Nanobody substitutions at a helix and loop site on the ProP effector

The site on the ProP effector of Enterobacteriaceae posed a problem of mixed chemistry. Its helices and loops presented aliphatic side chains among acidic and basic ones, so a binder had to cover a water-repelling surface while accommodating the charges around it. All structures and binding effects described here were model predictions, and none was an experimental finding.

Target sequence: MTKRQRKNRKRINRLVELWPELFNREKPQPLKVEIPDDLIQDIAIRELAFGAGALRAAVASYVQSPRYYRALMAGGARYDLKGQPCGEVTPQEQKEAETRLMVLNDRQKARKPR

Starting nanobody sequence: EVQLVESGGGLVQPGGSLRLSCAASGFTISSYTMSWVRQAPGKGLEWIGRISPDGSTKYNPSLESLVTISRDNSKNTLYLQMNSLRAEDTATYYCARNETIGGFLFPFFDYWGQGTTVTVSS

A model of the two together, with the target as the first chain:
């Protein structure tokens, strides 16, 4: 496991620790598109030691993963910080997630020995 | 290359109205969330509002009654309509493209225009 992979895993673990009803490594759910604003506000309210740059990197790692893309492909509701439905994954968003997942799979095939 | 060019600034009397334009090139404006931001002399940046790809808008609550954001997709141009202008609305006005990562909207901007100056004075 590379240094970057360990750092990203620690960032995602931090998200799950701080917001366990929102982030789930094994069964992610679609999130509110504006969730970064809510997370920044909650960090300030709870006085957490979590910088904006680290948060951006953590969320980016979480939402650009095969598991999250599969959650988007399944469709359904998007969820806010309190775990409430607050919108839906559109058919266009589902198709975009499928395309992104296909690109990741093709890159992994090209890098792995056969 | 991504470019944003604001125009339409100038001198306006208190109580007046003004429409600012932001011409975008190097990307399709309707594919991104776009914001207007202003900076009064000697002050920090103040977010005015944004328009999402689906056309929905959100505004700074303190400015919501005074401003309207729109766009013309055929001209790849963003607009800011301002009404009932006051001296405290004197500022440099910028359009900016919101950063999106994995379809998520971040409160950061990856491209800015150079700004257009609005002066509200008698």
């Amino acid at each position: 496991m590379t240094k970057r992979q360990r750092k990203n895993r620690k960032r995602i673990n931090r998200l799950v620790e701080l917001w366990p009803e929102l982030f789930n490594r094994e069964k992610p759910q679609p999130l509110k598109v504006e969730i970064p604003d809510d997370l920044i506000q909650d960090i300030a309210i709870r006085e957490l030691a979590f910088g904006a740059g680290a948060l951006r990197a953590a969320v980016a790692s979480y939402v650009q993963s095969p598991r999250y893309y599969r959650a988007l492909m399944a469709g359904g509701a998007r969820y806010d910080l309190k775990g409430q439905p607050c919108g839906e994954v559109t058919p266009q968003e589902q198709k975009e997630a499928e395309t992104r997942l296909m690109v990741l799979n093709d890159r992994q095939k090209a890098r792995k020995p056969r | 290359e991504v470019q944003l060019v604001e125009s339409g600034g100038g001198l306006v009397q208190p109580g007046g109205s003004l429409r600012l334009s932001c011409a975008a090139s190097g990307f399709t404006i309707s594919s991104y969330t776009m914001s207007w931001v202003r900076q009064a002399p000697g002050k920090g940046l103040e977010w005015i509002g944004r328009i999402s790809p689906d056309g929905s808008t959100k505004y700074n609550p303190s400015l919501e009654s005074l401003v309207t954001i729109s766009r013309d997709n055929s001209k790849n141009t963003l607009y800011l309509q301002m009404n009932s202008l006051r001296a405290e609305d004197t500022a440099t006005y910028y359009c900016a493209r919101n950063e999106t990562i994995g379809g998520f909207l971040f409160p950061f901007f990856d491209y800015w225009g150079q700004g257009t100056t609005v002066t509200v004075s008698s």

Residues were numbered sequentially along each chain, without an antibody numbering scheme. The binder initially engaged through CDR3, together with Arg50 of CDR2. Each design was made from the template, meaning the best sequence up to that point, and was compared with it.

1. Variant p.Ile101Thr behaved in the prediction as a compromised binder. In the template, CDR3 residue Ile101 lay against target Arg56, Ala60 and Gln64; with threonine, the binder could not be placed reliably. The smaller, more polar side chain probably covered this helical surface less well.

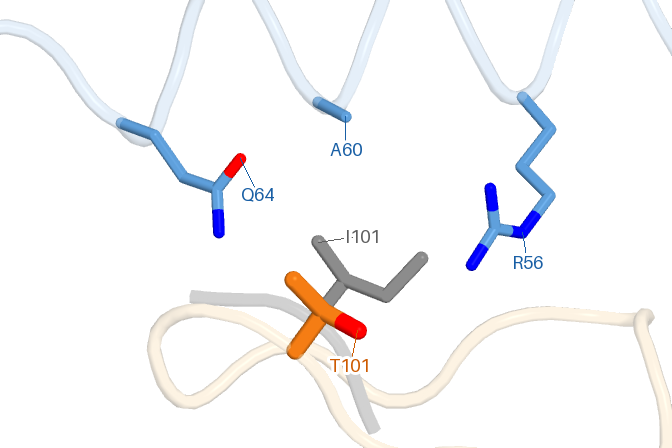
Substitution p.Ile101Thr, with the old side chain in gray, the new one in orange, and target Arg56, Ala60 and Gln64 in blue. The close-ups each come from a single predicted structure, whose polar contacts are dashed; the text goes by what most predictions agree on, which may be fewer bonds.

2. For p.Ile29Phe with p.Gly102Ser, predicted binding was weakened relative to the template. Ile29 in CDR1 had made no consistent target contact, while Gly102 in CDR3 had only grazed target Val63, Gln64 and Arg100. The variant gave no dependable complex, and those sparse contacts neither explained the loss nor assigned it to either substitution.

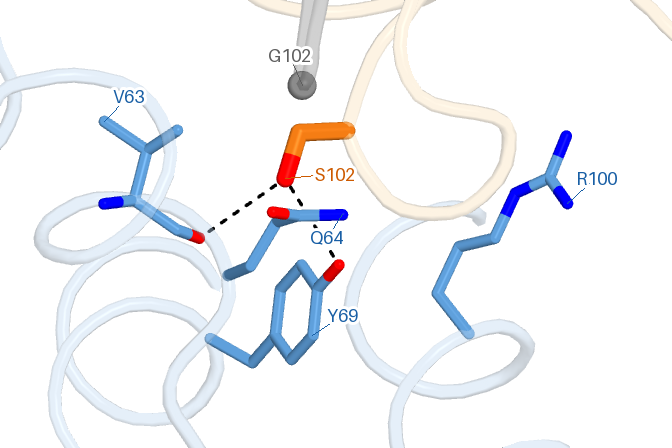
Substitution p.Gly102Ser beside target Val63, Gln64, Tyr69 and Arg100.

3. The sequence containing p.Gly102Lys was predicted to bind the target more loosely. Its binding geometry was uncertain, but a long cationic side chain in place of glycine may have crowded target Val63 and Gln64 or been repelled by target Arg100.

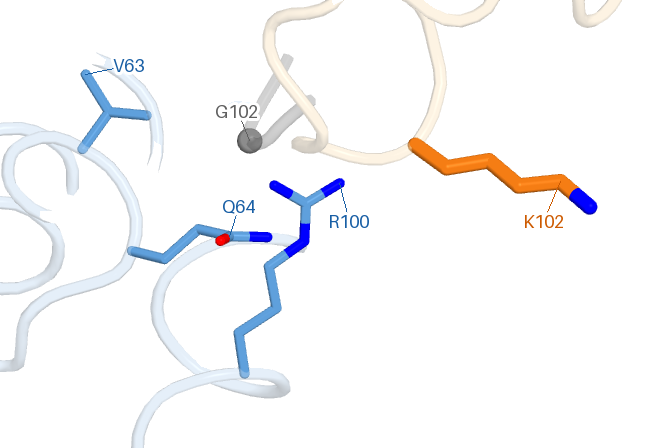
Substitution p.Gly102Lys overlaid on the template pose, with target Val63, Gln64 and Arg100.

4. In a word, the prediction for p.Gly103Trp was worse. Gly103 in CDR3 had brushed target Val33 and Arg100, and no trustworthy placement emerged with tryptophan. The indole may have lacked room, or the loop may have needed a backbone shape that glycine adopts more easily.

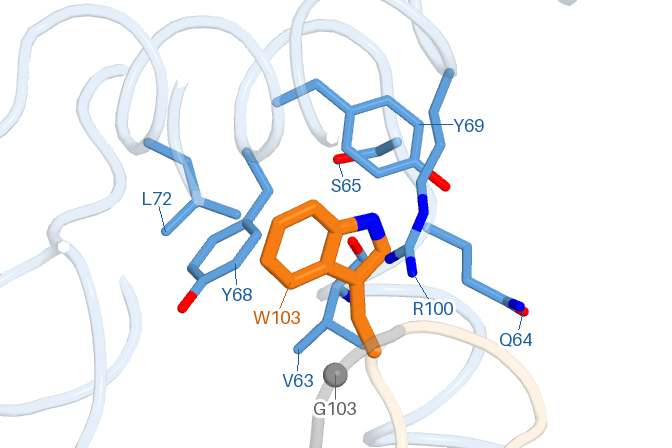
Substitution p.Gly103Trp overlaid on the template pose, near target Val63, Tyr68, Tyr69 and Arg100.

5. Introduced into the template, p.Phe108Val was a setback for predicted binding. This CDR3 ring had rested on target Ala52 and Arg56, whereas the valine design had no well-defined fit. Valine probably lacked the reach and flat face that let phenylalanine lie along an arginine side chain.

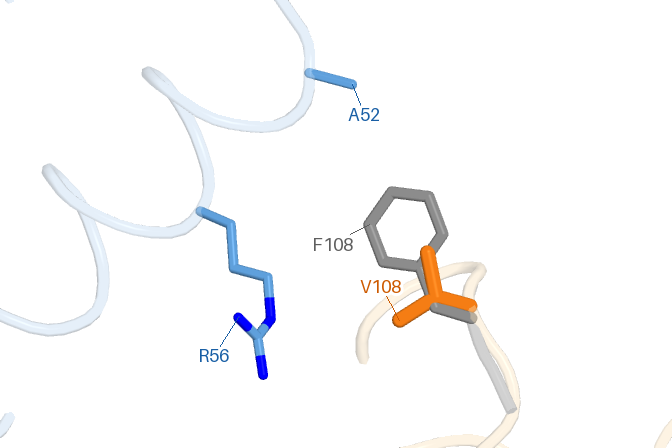
Substitution p.Phe108Val with target Ala52 and Arg56.

6. Built from the template, the p.Ile101Val variant was computed to be the weaker binder. Valine kept the branching and nonpolar character of isoleucine, yet the complex became uncertain. This suggested that even one carbon of reach toward target Arg56, Ala60 and Gln64 mattered.

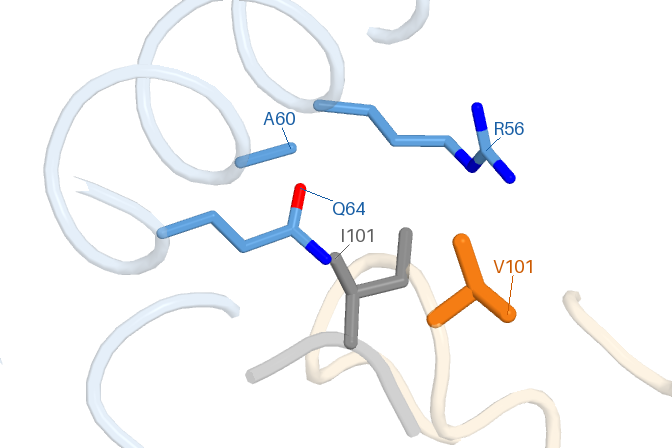
Substitution p.Ile101Val overlaid on the template pose, with target Arg56, Ala60 and Gln64.

7. The variant combining p.Arg50Leu and p.Pro107Asp was modelled as a compromised binder. Binder Arg50 had formed a salt bridge with target Asp37, and Pro107 in CDR3 had sat against target Ile40. No reliable arrangement replaced these contacts. Removing a positive charge and adding a negative one near Asp37 was plausibly unfavorable, although the two effects could not be separated.

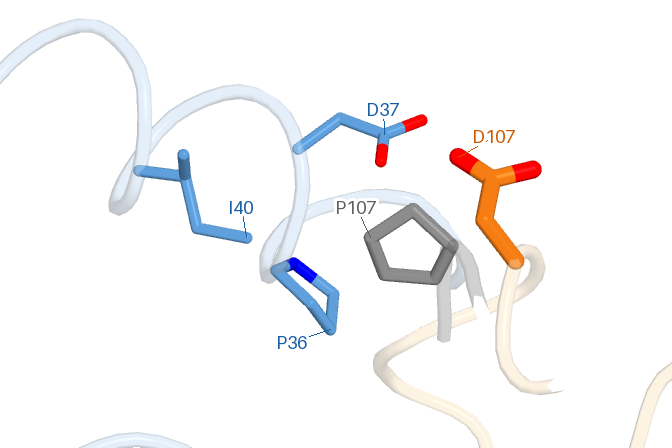
Substitution p.Pro107Asp overlaid on the template pose, with target Pro36, Asp37 and Ile40.

8. For p.Gly102Thr with p.Phe106Gln, the computed call was weakened binding. Phe106 in CDR3 had covered target Pro36, Arg56 and Val59, while binder Gly102 had made only glancing contact. Neither replacement could be located with confidence. Trading a hydrophobic ring for a polar amide was a likely cost, though threonine may also have contributed.

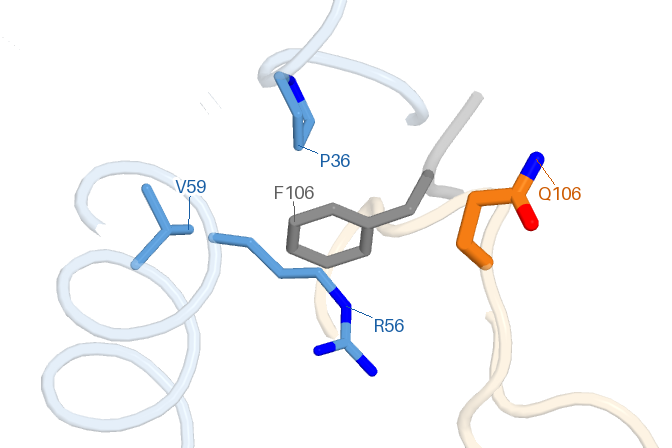
Substitution p.Phe106Gln among target Pro36, Arg56 and Val59.

9. The sequence containing p.Ile101Phe and p.Leu105Phe was expected to hold the target more loosely. In the template, CDR3 residue Leu105 had made a backbone-to-backbone hydrogen bond with target Val33; the variant had no clear docking position. That bond needs no particular side chain, but added bulk could have displaced the loop there or where binder Ile101 had met target Ala60.

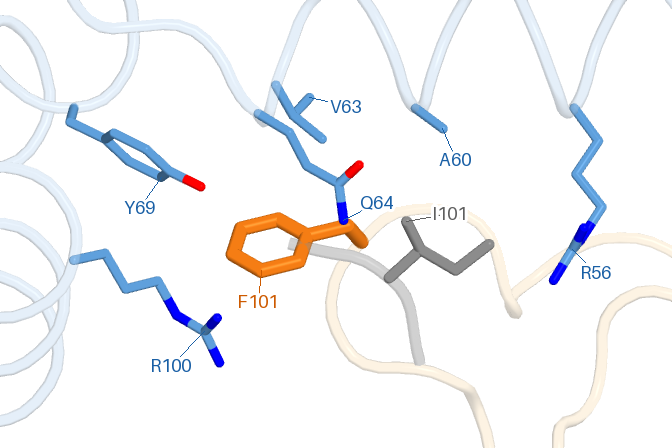
Substitution p.Ile101Phe near target Arg56, Ala60, Val63 and Gln64.

10. The one-word forecast for p.Ile101Trp was worse. Isoleucine's contacts with target Arg56, Ala60 and Gln64 gave way to an unresolved binding mode. Since threonine and valine had also lost ground, the position appeared to select for shape as well as hydrophobicity.

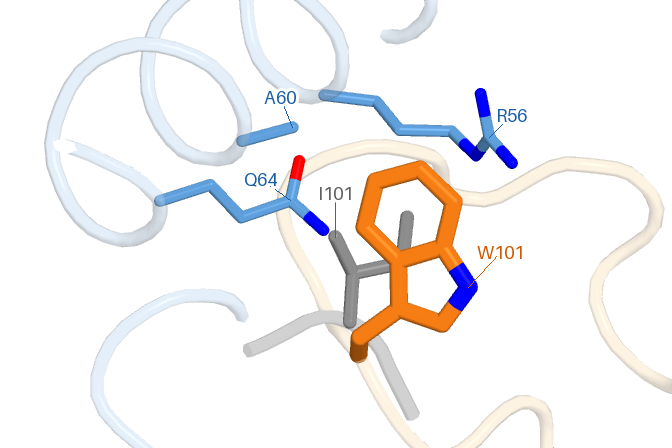
Substitution p.Ile101Trp overlaid on the template pose, with target Arg56, Ala60 and Gln64.

11. Introduced alone, p.Pro107Ser was a setback for modelled binding. Proline had touched target Ile40, and the serine design yielded no convincing complex. Serine offers less nonpolar surface and leaves the backbone freer, and either change could have loosened CDR3.

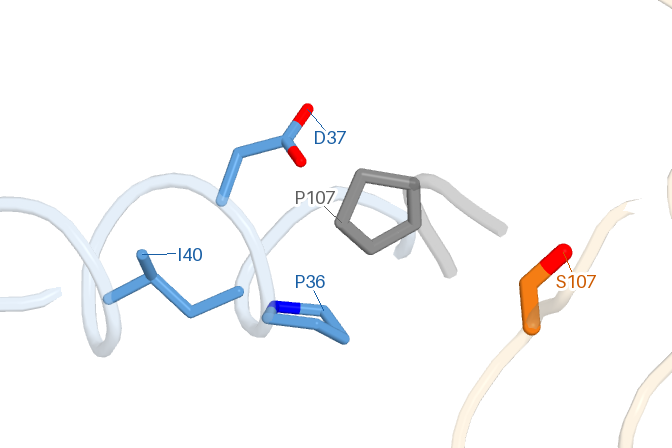
Substitution p.Pro107Ser overlaid on the template pose, with target Pro36, Asp37 and Ile40.

12. The variant built with p.Glu99Thr and p.Phe106Tyr was the weaker binder in the prediction. Threonine removed the charge that had paired CDR3 residue Glu99 with target Arg56, while tyrosine added a hydroxyl to the ring that had lain on target Pro36, Arg56 and Val59. Either could have been costly, and the new geometry was too uncertain to decide. The starting sequence remained the template.

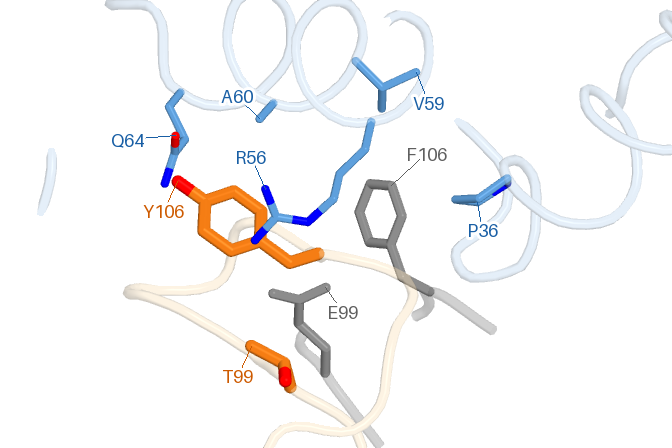
Substitutions p.Phe106Tyr and p.Glu99Thr overlaid on the template pose, near target Pro36, Arg56 and Val59.

13. Variant p.Phe104Met behaved in the prediction as a greatly improved binder and became the template. Phe104 in CDR3 had contacted target Leu31, Val33, Ile35, Pro36, Val63 and Tyr68. Methionine gave up Ile35 and Tyr68, kept the others and reached target Val59. A flexible nonpolar chain probably fitted this largely aliphatic pocket more comfortably than a broad, rigid ring.

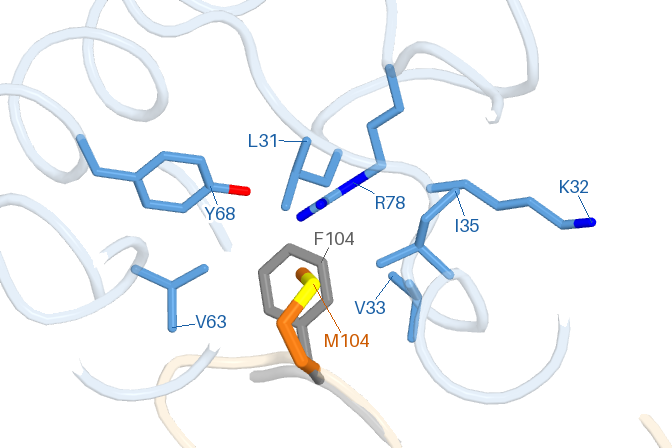
Substitution p.Phe104Met among target Leu31, Val33, Ile35, Val63 and Tyr68.

14. For p.Gly102Arg, predicted binding was weakened relative to the new template. Glycine had skimmed target Val63, Gln64 and Tyr68. Arginine instead pressed against target Gln64 and Arg100, bringing positive charges together, and binder Met104 lost contact with target Val33 and Pro36. Repulsion and disturbed packing were plausible causes, consistent with the earlier lysine result.

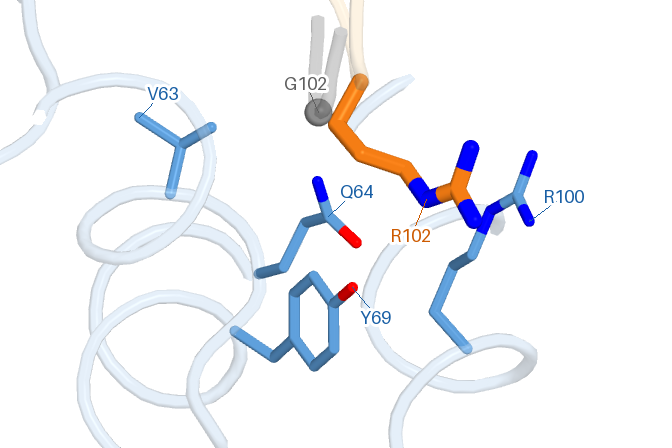
Substitution p.Gly102Arg beside target Val63, Gln64, Tyr69 and Arg100.

15. The sequence containing p.Ile101Leu and p.Pro107Ile was predicted to bind far more loosely. Binder Ile101 had met target Arg56, Ala60 and Gln64, and binder Pro107 had met target Ile40; afterward, no credible placement remained. Both replacements were hydrophobic, which pointed to altered branching, loss of the proline ring, or both.

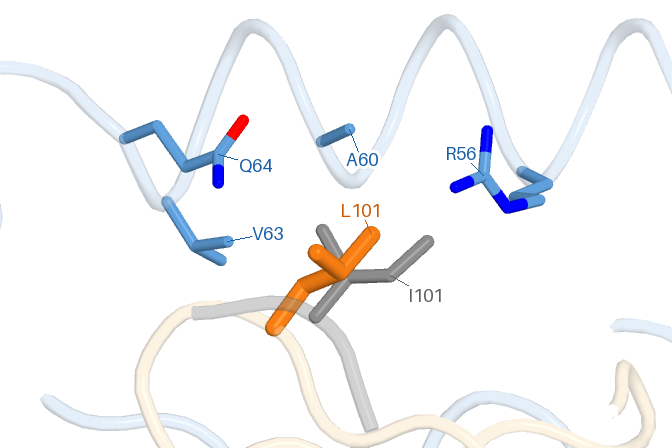
Substitution p.Ile101Leu with target Arg56, Ala60, Val63 and Gln64.

16. Summed up in a word, the prediction for p.Gly102Ser with p.Met104Ile was better, and both were carried into the template. Where glycine had made only light contact, Ser102 hydrogen-bonded to the backbone of target Val63 and nestled against Val63 and target Tyr68. Ile104 retained target Leu31, Pro36 and Val63 but not Val33 or Val59. Binder Ile101 also gained target Val63 while leaving Arg56 and Ala60. The hydrogen bond may have anchored the loop, but neither substitution was tested alone, and the same serine had fared worse alongside p.Ile29Phe when Phe104 was present.

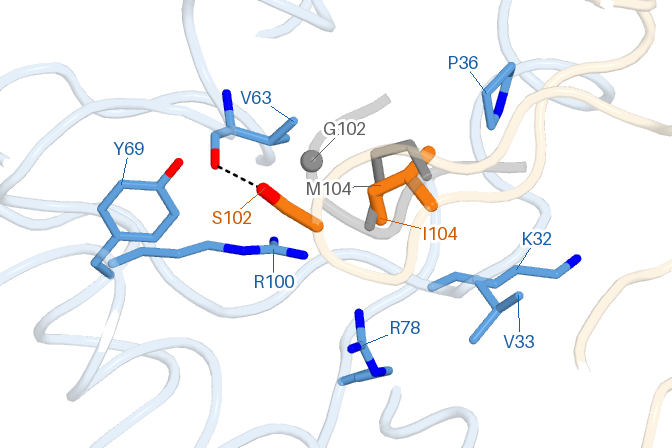
Substitutions p.Met104Ile and p.Gly102Ser near target Val33, Pro36, Val63 and Tyr69.

17. Introduced into this template, p.Arg50Asn was a large setback for predicted binding and was not kept. Binder Arg50 had by then formed salt bridges with target Glu34 and Asp37. Asparagine made only a hydrogen bond to Asp37, and the binder shifted on the target. A short neutral amide apparently could not replace arginine's reach and charge at this acidic patch.

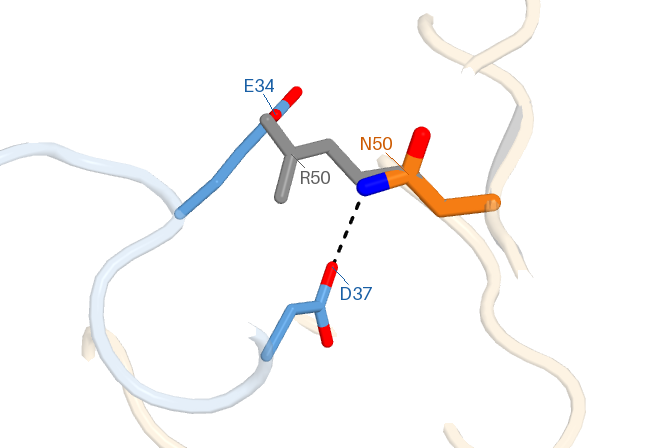
Substitution p.Arg50Asn with target Glu34 and Asp37, the old binder overlaid on the new pose.

The best design overall was design 16, which differed from the start by p.Gly102Ser and p.Phe104Ile. It was predicted to bind far better than the starting nanobody, and its interface was modelled with confidence.

Final sequence: EVQLVESGGGLVQPGGSLRLSCAASGFTISSYTMSWVRQAPGKGLEWIGRISPDGSTKYNPSLESLVTISRDNSKNTLYLQMNSLRAEDTATYYCARNETISGILFPFFDYWGQGTTVTVSS

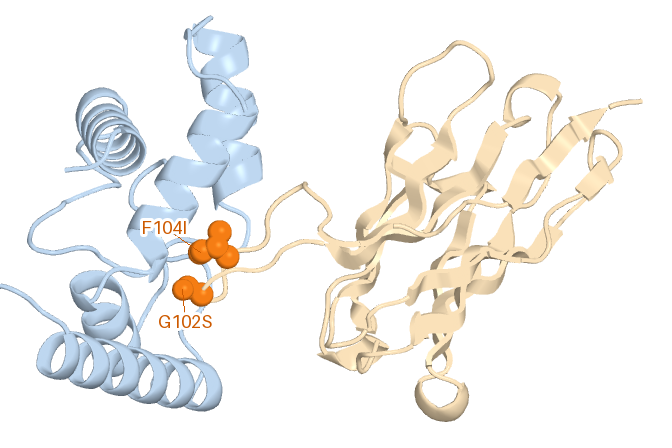
The whole final complex, with the target in pale blue, the binder in pale orange and side chains differing from the start as orange spheres.

The predictions favored a closely fitted hydrophobic CDR3 flanked by complementary charges. Binder Arg50 supplied a long cation for target Glu34 and Asp37, and binder Glu99, never varied alone, supplied an anion for target Arg56. Among the packing positions, the preferred binder residues were isoleucine at 101 against target Val63 and Gln64, proline at 107 against target Ile40, and phenylalanines at 106 and 108 around target Arg56. Position 104 did best with a nonaromatic hydrophobic side chain facing target Leu31, Pro36 and Val63: methionine, or isoleucine paired with a small, hydrogen-bonding serine at 102. The backbone of binder Leu105 tied the loop to target Val33.

The predictions disfavored long cations at binder position 102 near target Arg100, tryptophan in place of Gly103, smaller or aromatic residues at 101, serine at 107, valine at 108, and loss of the positive charge at 50.